# An antibody Fv against a hemerythrin-like protein

The binder covered a mostly helical, glutamate-rich surface of a hemerythrin-like domain-containing protein from Gammaproteobacteria. All structures and binding effects described here were computed, not measured in a laboratory.

Target: MMLLINPDDPRYRLDVKSMDETHLEFIELVNKLGSAHRDEFRILFEDLVEHTKAHFNAENELMHESGFPAIREHMGEHERILGDLNRMEMRVSLGNTLIPRAYVKDSLPGWLELHAQTMDSALTAHLKSRIQHTIQIDT

Starting Fv: VH: QVQLVQSGAEVKKPGASVKVSCKASGYTFTDFPIHWVRQAPGQGLEWMGRIYGKDGDTKYAPRLQDRVTMTRDTSTSTVYMELSSLRSEDTAVYYCARMFLLPDSYWGQGTTVTVSS VL: DVVMTQSPLSLPVTLGQPASISCKSSQSRFKRSLMAFLNWFQQRPGQSPRRLIYEGSDRDSGVPDRFSGSGSGTDFTLKISRVEAEDVGVYYCMQSLFYPYTFGQGTRLEIK

Here is the predicted structure of the unmutated complex.
């Protein structure tokens, strides 16, 4: 069994439905890339890049809507990862999958674990606090 | 209670601009974005964009982004939507809405904008 | 732009009977996530829209439990278990994952 990321690991359950579902979809794509043949890899990598763009846009909206204090730092990390993905996509488009495969296997799983446990966990704690506060004010 | 109250109906000629206001009350204006949605006669809903009350950050639908401007005045808790270079297809009811990610949305009463030659 | 396609566009129903409205997304590559960004709105005759369902299946305050949202992948459904006279109006699905946010074309529910 060649799962790069365990989708059942409770560390990826932050209890915000939109964030949890996009994280699970990211995990699903990374795991598929881990066992993909050459032609399949290129297509799945394009999917990963497009998914990550949508995922980060959705999280950026959550940060705006909730007034998240550390939004600059969080968006900066999103920009850094998108930059890495774009460089790997360029290599894939030129027929070179060696470095992109290493990136998927050796870099992305650790990044997601750390990002989910730190930055995304802080965002979901903030969102839950804002929802509770908003309910009190609106009532 | 949360309320969004919009400015009155407008009749405009093609090529003009319209500015619709939306005054918010009953909540902390700076805590939430306001979205704008329009509805042409007999047609469905079209999302136009949103503005965040605290810092004025905007996101516009790409189809409209070169003609729409959203602004806010935190001292009056009011959002403005300005649409320029009006065309007959811009004839619609324009709604402002507080669409918080999680529970409950609140909508203004709508503002009819008619563009006719 | 992601196209949200509703069916039927016109839905005559008998009072007390169930109703079901389908919404399908043109975006087929990210099937897990889209449900979490799916919203349902109701617009009664002469009124502003109101949100019924957010995050695919969660009801806004004051929305009766006869309304339910479900779905997965690119296929989503709003169900009304027992249609009441006050349910007359137009129903819209809307996705808020991809810019621009987009609505379905609407389903007009009428009592026959």
């Amino acid at each position: 069994m060649m799962l790069l990321i365990n989708p059942d690991d409770p560390r990826y359950r932050l209890d915000v439905k939109s964030m949890d579902e996009t994280h699970l979809e990211f995990i699903e794509l990374v795991n598929k890339l881990g066992s993909a043949h050459r032609d399949e890899f290129r297509i799945l990598f394009e999917d990963l890049v497009e998914h990550t763009k949508a995922h980060f846009n959705a999280e950026n909206e959550l940060m705006h809507e909730s007034g998240f204090p550390a939004i600059r730092e969080h968006m900066g990390e999103h920009e850094r990862i998108l930059g890495d993905l774009n460089r790997m996509e360029m290599r894939v488009s030129l027929g070179n999958t060696l470095i992109p495969r290493a990136y998927v296997k050796d870099s992305l799983p650790g990044w997601l674990e750390l990002h989910a446990q730190t930055m995304d966990s802080a965002l979901t704690a903030h969102l839950k606090s804002r929802i509770q506060h908003t309910i009190q004010i609106d009532t | 209670q949360v309320q969004l109250v919009q400015s009155g109906a407008e009749v405009k000629k093609p090529g003009a601009s319209v500015k619709v206001s939306c005054k918010a009350s009953g909540y902390t204006f700076t805590d939430f974005p306001i979205h704008w949605v329009r509805q042409a006669p007999g047609q469905g809903l079209e999302w136009m964009g949103r503005i965040y009350g605290k810092d004025g950050d905007t996101k516009y639908a790409p189809r409209l982004q070169d003609r729409v401007t959203m602004t806010r005045d935190t001292s009056t808790s009011t959002v403005y939507m300005e649409l320029s270079s009006l065309r007959s297809e811009d004839t619609a009811v324009y709604y402002c809405a507080r669409m918080f990610l999680l529970p409950d949305s609140y909508w203004g009463q709508g503002t009819t904008v008619t563009v006719s030659s | 732009d992601v196209v949200m396609t509703q069916s039927p566009l016109s839905l005559p129903v008998t009072l007390g009977q169930p109703a079901s409205i389908s919404c399908k997304s043109s975006q087929s590559r990210f099937k897990r996530s889209l449900m979490a960004f799916l919203n349902w709105f109701q617009q009664r005759p002469g009124q502003s829209p109101r949100r019924l369902i957010y995050e695919g299946s969660d009801r806004d305050s004051g929305v009766p439990d006869r309304f339910s949202g479900s779905g997965s992948g690119t296929d989503f459904t709003l169900k009304i278990s027992r249609v009441e006279a006050e349910d007359v109006g137009v129903y819209y699905c809307m996705q808020s994952l991809f810019y621009p946010y987009t609505f379905g074309q609407g389903t007009r529910l009428e009592i026959k």

Numbering is sequential along each chain. The light chain lay mainly along target K17 to E28 and D47 to A58, and the heavy chain along target E61 to E65 and R130 to D138.

## The heavy-chain loops and light-chain CDR1

Step 1 changed heavy-chain F to H at position 100 and light-chain A to N at position 36. The phenylalanine had grazed target E65, and the alanine had rested against K17, S18 and E21. Owing to this pair, the complex was predicted to weaken, so the start remained the current lead. The histidine still grazed E65, while the asparagine lost E21, though either substitution could have been responsible.

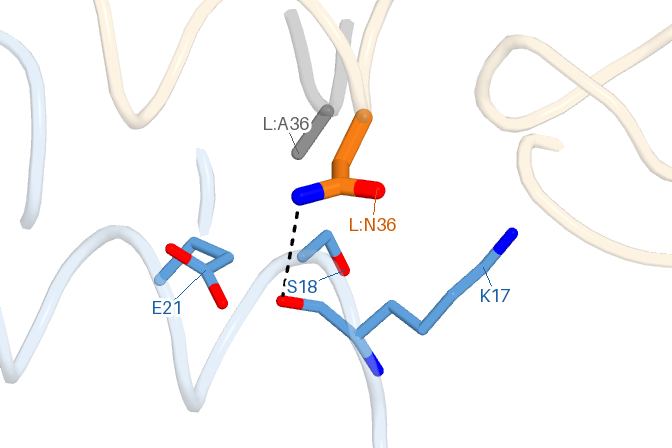
Light-chain A to N at position 36, with the old side chain gray, the new one orange, and target K17, S18 and E21 blue. Each close-up shows one of several predicted models, with close polar atoms joined by dashes; some don't hold up in repeat predictions, and the text doesn't count them.

Step 2 changed heavy-chain D to E at position 57, which lay against target H64. The variant was expected only to match the current lead and was not kept. Glutamate also met H64, so its extra length apparently added little.

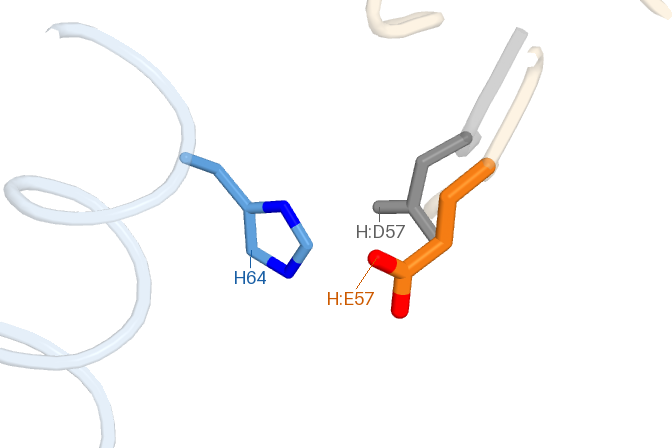
Heavy-chain D to E at position 57, beside target H64.

Step 3 changed heavy-chain M to N at position 99 and P to T at position 103. The methionine had brushed target E65, and the proline had no stable partner. This variant was kept, with better predicted binding. The asparagine brushed E65 and the threonine I131, contacts too faint to explain the gain.

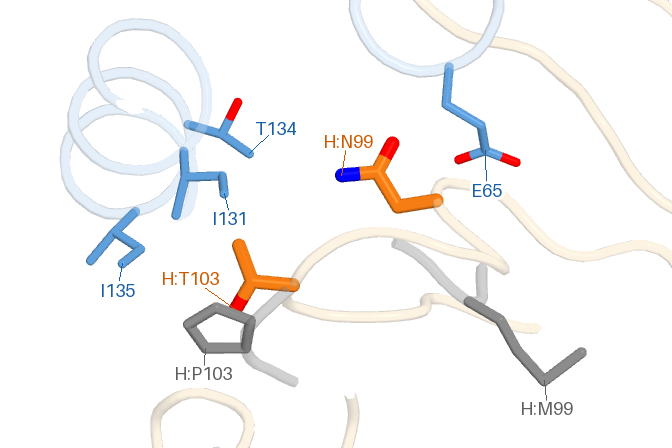
Heavy-chain M to N at position 99 and P to T at position 103, with target E65, I131 and T134.

Step 4 changed heavy-chain F to Y at position 100, still grazing target E65, and L to K at position 101, which packed against E61 and E65. Introduced together, they produced a predicted loss in binding and were dropped. The tyrosine met target E65, S66 and R130, while the lysine shifted to L62, keeping a backbone hydrogen bond to E65. Burying either new polar group may have been costly.

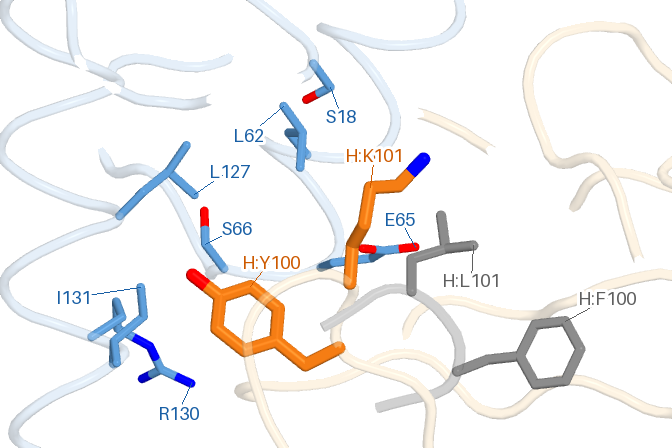
Heavy-chain F to Y at position 100 and L to K at position 101, with target L62, E65, S66 and R130.

Step 5 changed heavy-chain Y to F at position 52, against target H64, and light-chain R to Y at position 32, which formed salt bridges with E21 and E28. Per the model, the pair probably impaired recognition, and neither was kept. The phenylalanine still met H64, but the new tyrosine lay against E25 and H51 without the salt bridges, a plausible cause.

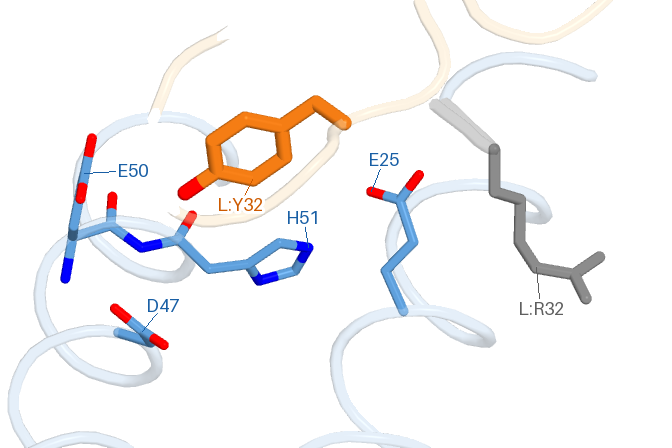
Light-chain R to Y at position 32 near target E25 and H51, with the old binder overlaid on the new pose.

## Light-chain contacts and the patch around target H64

Step 6 changed light-chain Y to F at position 99, then only skimming target N57. With this substitution the modelled complex held as before, and the lead stood. Phenylalanine settled against N57 and E61, suggesting that the hydroxyl was dispensable.

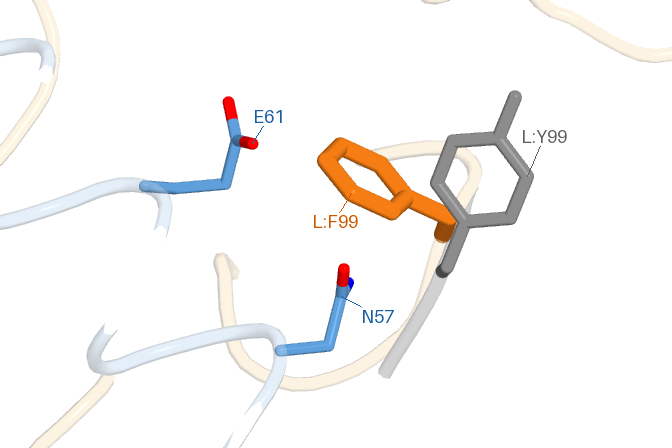
Light-chain Y to F at position 99, with target N57 and E61.

Step 7 changed light-chain S to H at position 33. The serine had touched target E21 and T22 and hydrogen-bonded to E25 through backbone and side chain. The current lead was predicted to remain the better binder. Histidine bonded to target H51 instead, and light-chain K31 also lost its backbone bond to E25, so the ring probably disturbed the loop's hold on that carboxylate.

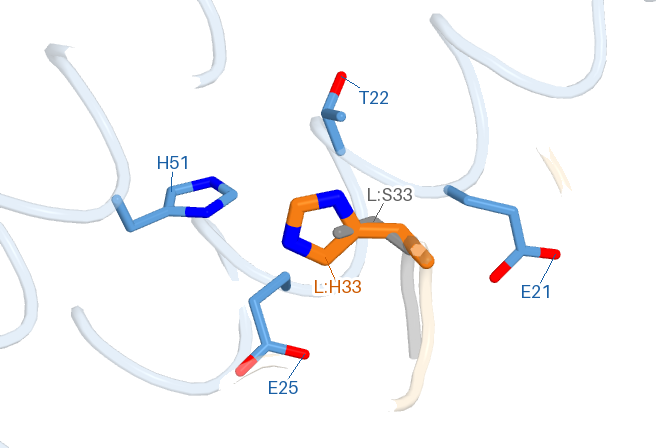
Light-chain S to H at position 33, with target E21, T22, E25 and H51.

Step 8 changed heavy-chain Y to L at position 52, where the ring leaned on target H64. Computed to bind better, this variant became the current lead. Leucine retained H64, and heavy-chain P33 now reached it too. The smaller side chain may have let the neighbouring loops fit more closely.

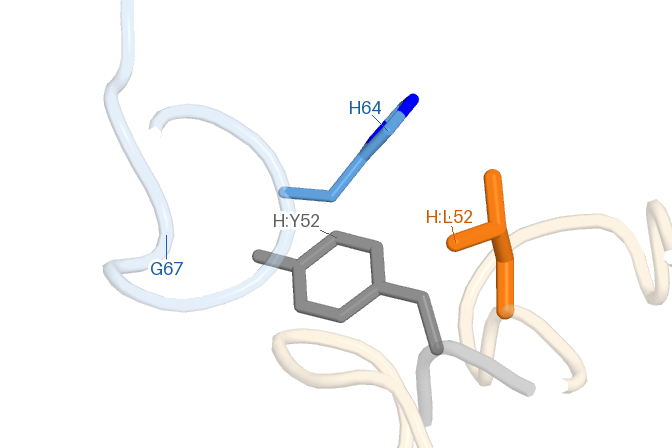
Heavy-chain Y to L at position 52, with target H64 and G67.

## Heavy-chain CDR3 and the region around target E25

Step 9 changed heavy-chain T back to P at position 103, which lightly touched target I131. This produced no net change in predicted binding, and threonine stayed. Proline packed against I131 without evident benefit, hinting that the gain in step 3 owed more to position 99.

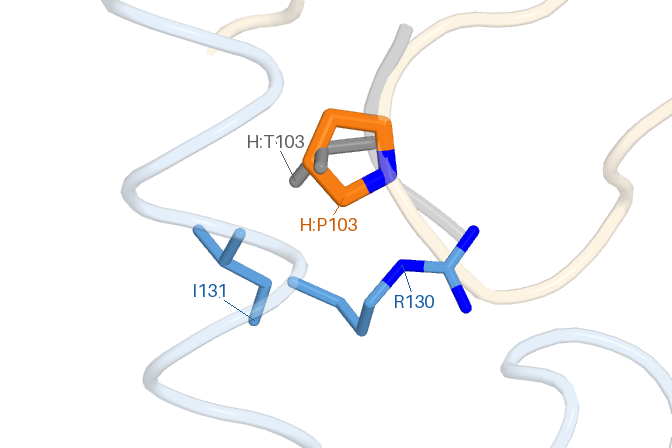
Heavy-chain T to P at position 103, with target R130 and I131.

Step 10 changed light-chain S to Y at position 33, then hydrogen-bonded to target E25 and H51. In the model, recognition probably suffered, so serine stayed. Tyrosine packed broadly and bonded to H51, but it and light-chain K31 lost their hydrogen bonds to E25, and light-chain R32 lost its bridge to E21. As with histidine, bulk seemed to disrupt the polar network.

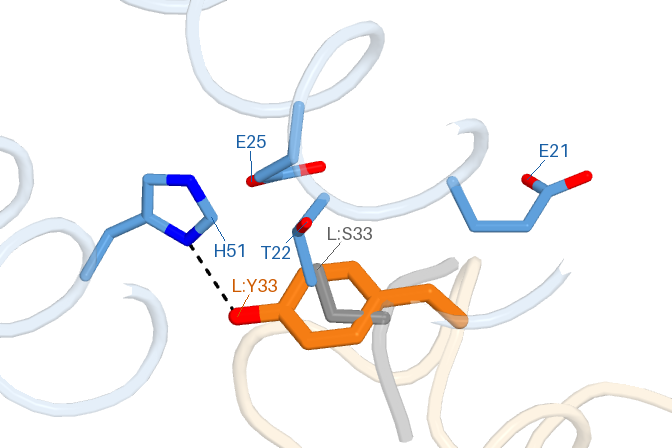
Light-chain S to Y at position 33, with target E21, T22, E25 and H51.

Step 11 changed heavy-chain N to R at position 99, in glancing contact with target E65 and R130. The complex was predicted to stay as stable as before, and asparagine was retained. Arginine made the same faint contacts, suggesting a position tolerant of different polar side chains.

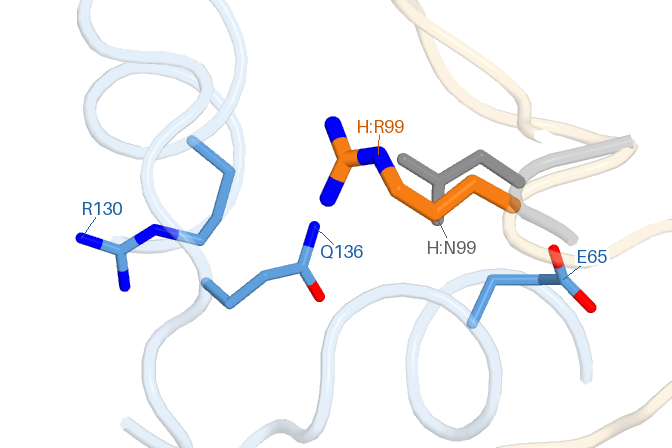
Heavy-chain N to R at position 99, with target E65, R130 and Q136.

## The light chain along target D47 to H55

Step 12 changed light-chain R to N at position 29 and F to R at position 30. The arginine had paired with target D47 and E50, and the phenylalanine had covered E25, D47, E50 and H51. The current lead was expected to bind better than this variant and was retained. The asparagine found no lasting partner, and the new arginine only bridged to D47. Lost aromatic packing, lost charge pairing or both could have mattered.

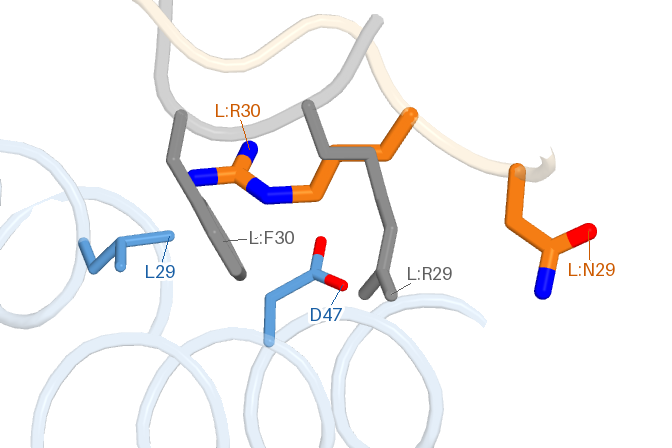
Light-chain R to N at position 29 and F to R at position 30 near target L29 and D47, with the old binder overlaid on the new pose.

Step 13 changed light-chain R to Y at position 32 alone. The arginine had lain along target E21, L24 and E25, forming salt bridges with E21 and E28. The variant was dropped for worse predicted binding. Tyrosine moved to E50 and H51, and the loop lost backbone bonds to E25. A neutral ring apparently could not replace a flexible cation among these glutamates.

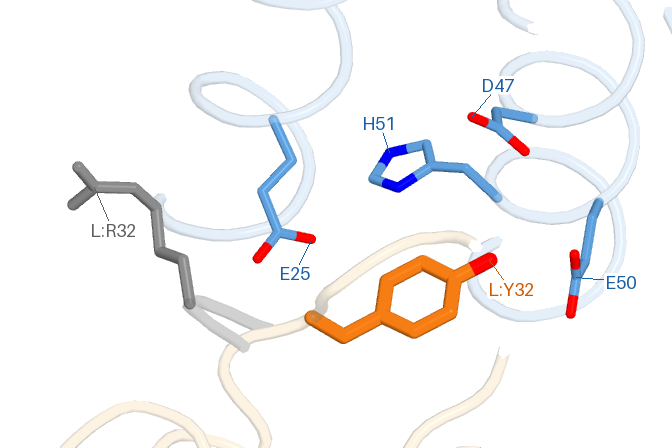
Light-chain R to Y at position 32 near target E25, E50 and H51, with the old binder overlaid on the new pose.

Step 14 changed light-chain L to F at position 97, which touched target A54. Introduced into the current lead, it produced a predicted gain in binding and was carried forward. Phenylalanine kept A54 and reached T22 and H55, probably filling space between the helices that leucine had left open.

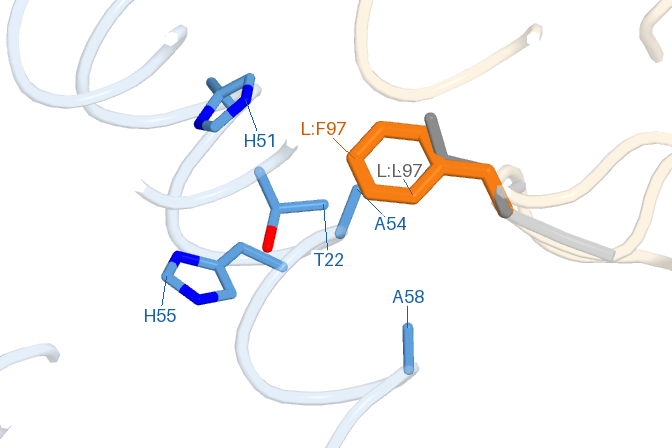
Light-chain L to F at position 97, with target T22, A54 and H55.

Step 15 changed only light-chain R to N at position 29, still paired with target D47 and E50. Per the model, recognition was probably left intact, and the lead was unchanged. Asparagine hydrogen-bonded to D47, which apparently sufficed. This pointed to position 30 as the likelier source of the loss in step 12.

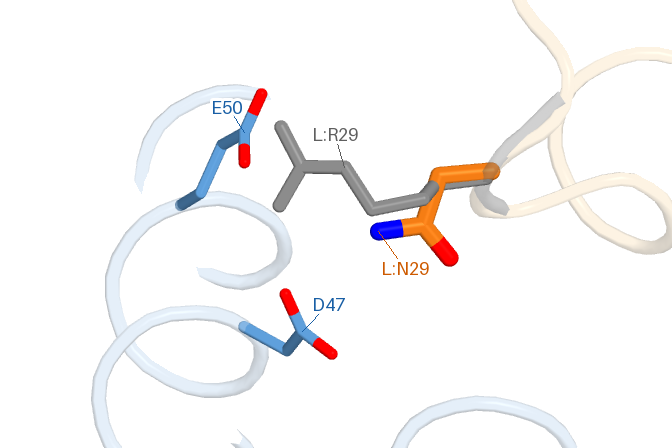
Light-chain R to N at position 29, with target D47 and E50.

## The interface as a whole

The best design carried heavy-chain L52, N99 and T103 and light-chain F97. It was predicted to bind far better than the start, with a confidently modelled interface.

Final Fv: VH: QVQLVQSGAEVKKPGASVKVSCKASGYTFTDFPIHWVRQAPGQGLEWMGRILGKDGDTKYAPRLQDRVTMTRDTSTSTVYMELSSLRSEDTAVYYCARNFLLTDSYWGQGTTVTVSS VL: DVVMTQSPLSLPVTLGQPASISCKSSQSRFKRSLMAFLNWFQQRPGQSPRRLIYEGSDRDSGVPDRFSGSGSGTDFTLKISRVEAEDVGVYYCMQSFFYPYTFGQGTRLEIK

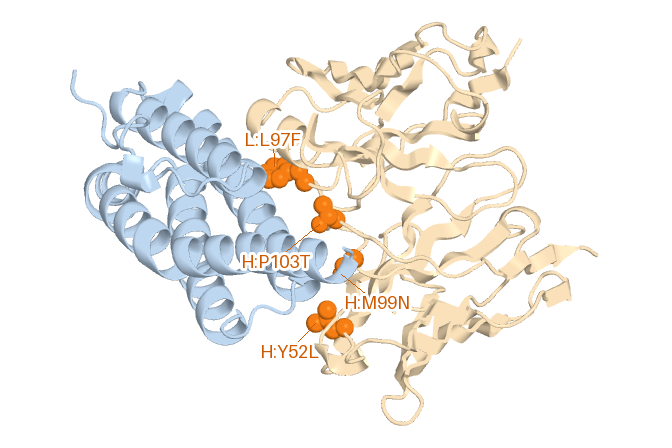
The final complex, with the target pale blue, the binder pale orange and side chains that differ from the start as orange spheres.

The predictions favored a light-chain CDR1 that held target E25 through hydrogen bonds, with a small serine at position 33, arginine at 32 to pair with E21 and E28, and probably an aromatic at 30. They also favored phenylalanine at light-chain 97, reaching target T22 and H55, and leucine over tyrosine at heavy-chain 52, against H64. Light-chain 29 and 99 and heavy-chain 57, 99 and 103 tolerated the single substitutions tried. The changes to avoid were bulky rings at light-chain 32 or 33 and the paired substitutions at heavy-chain 100 with heavy-chain 101 or light-chain 36, whose separate effects remained unresolved.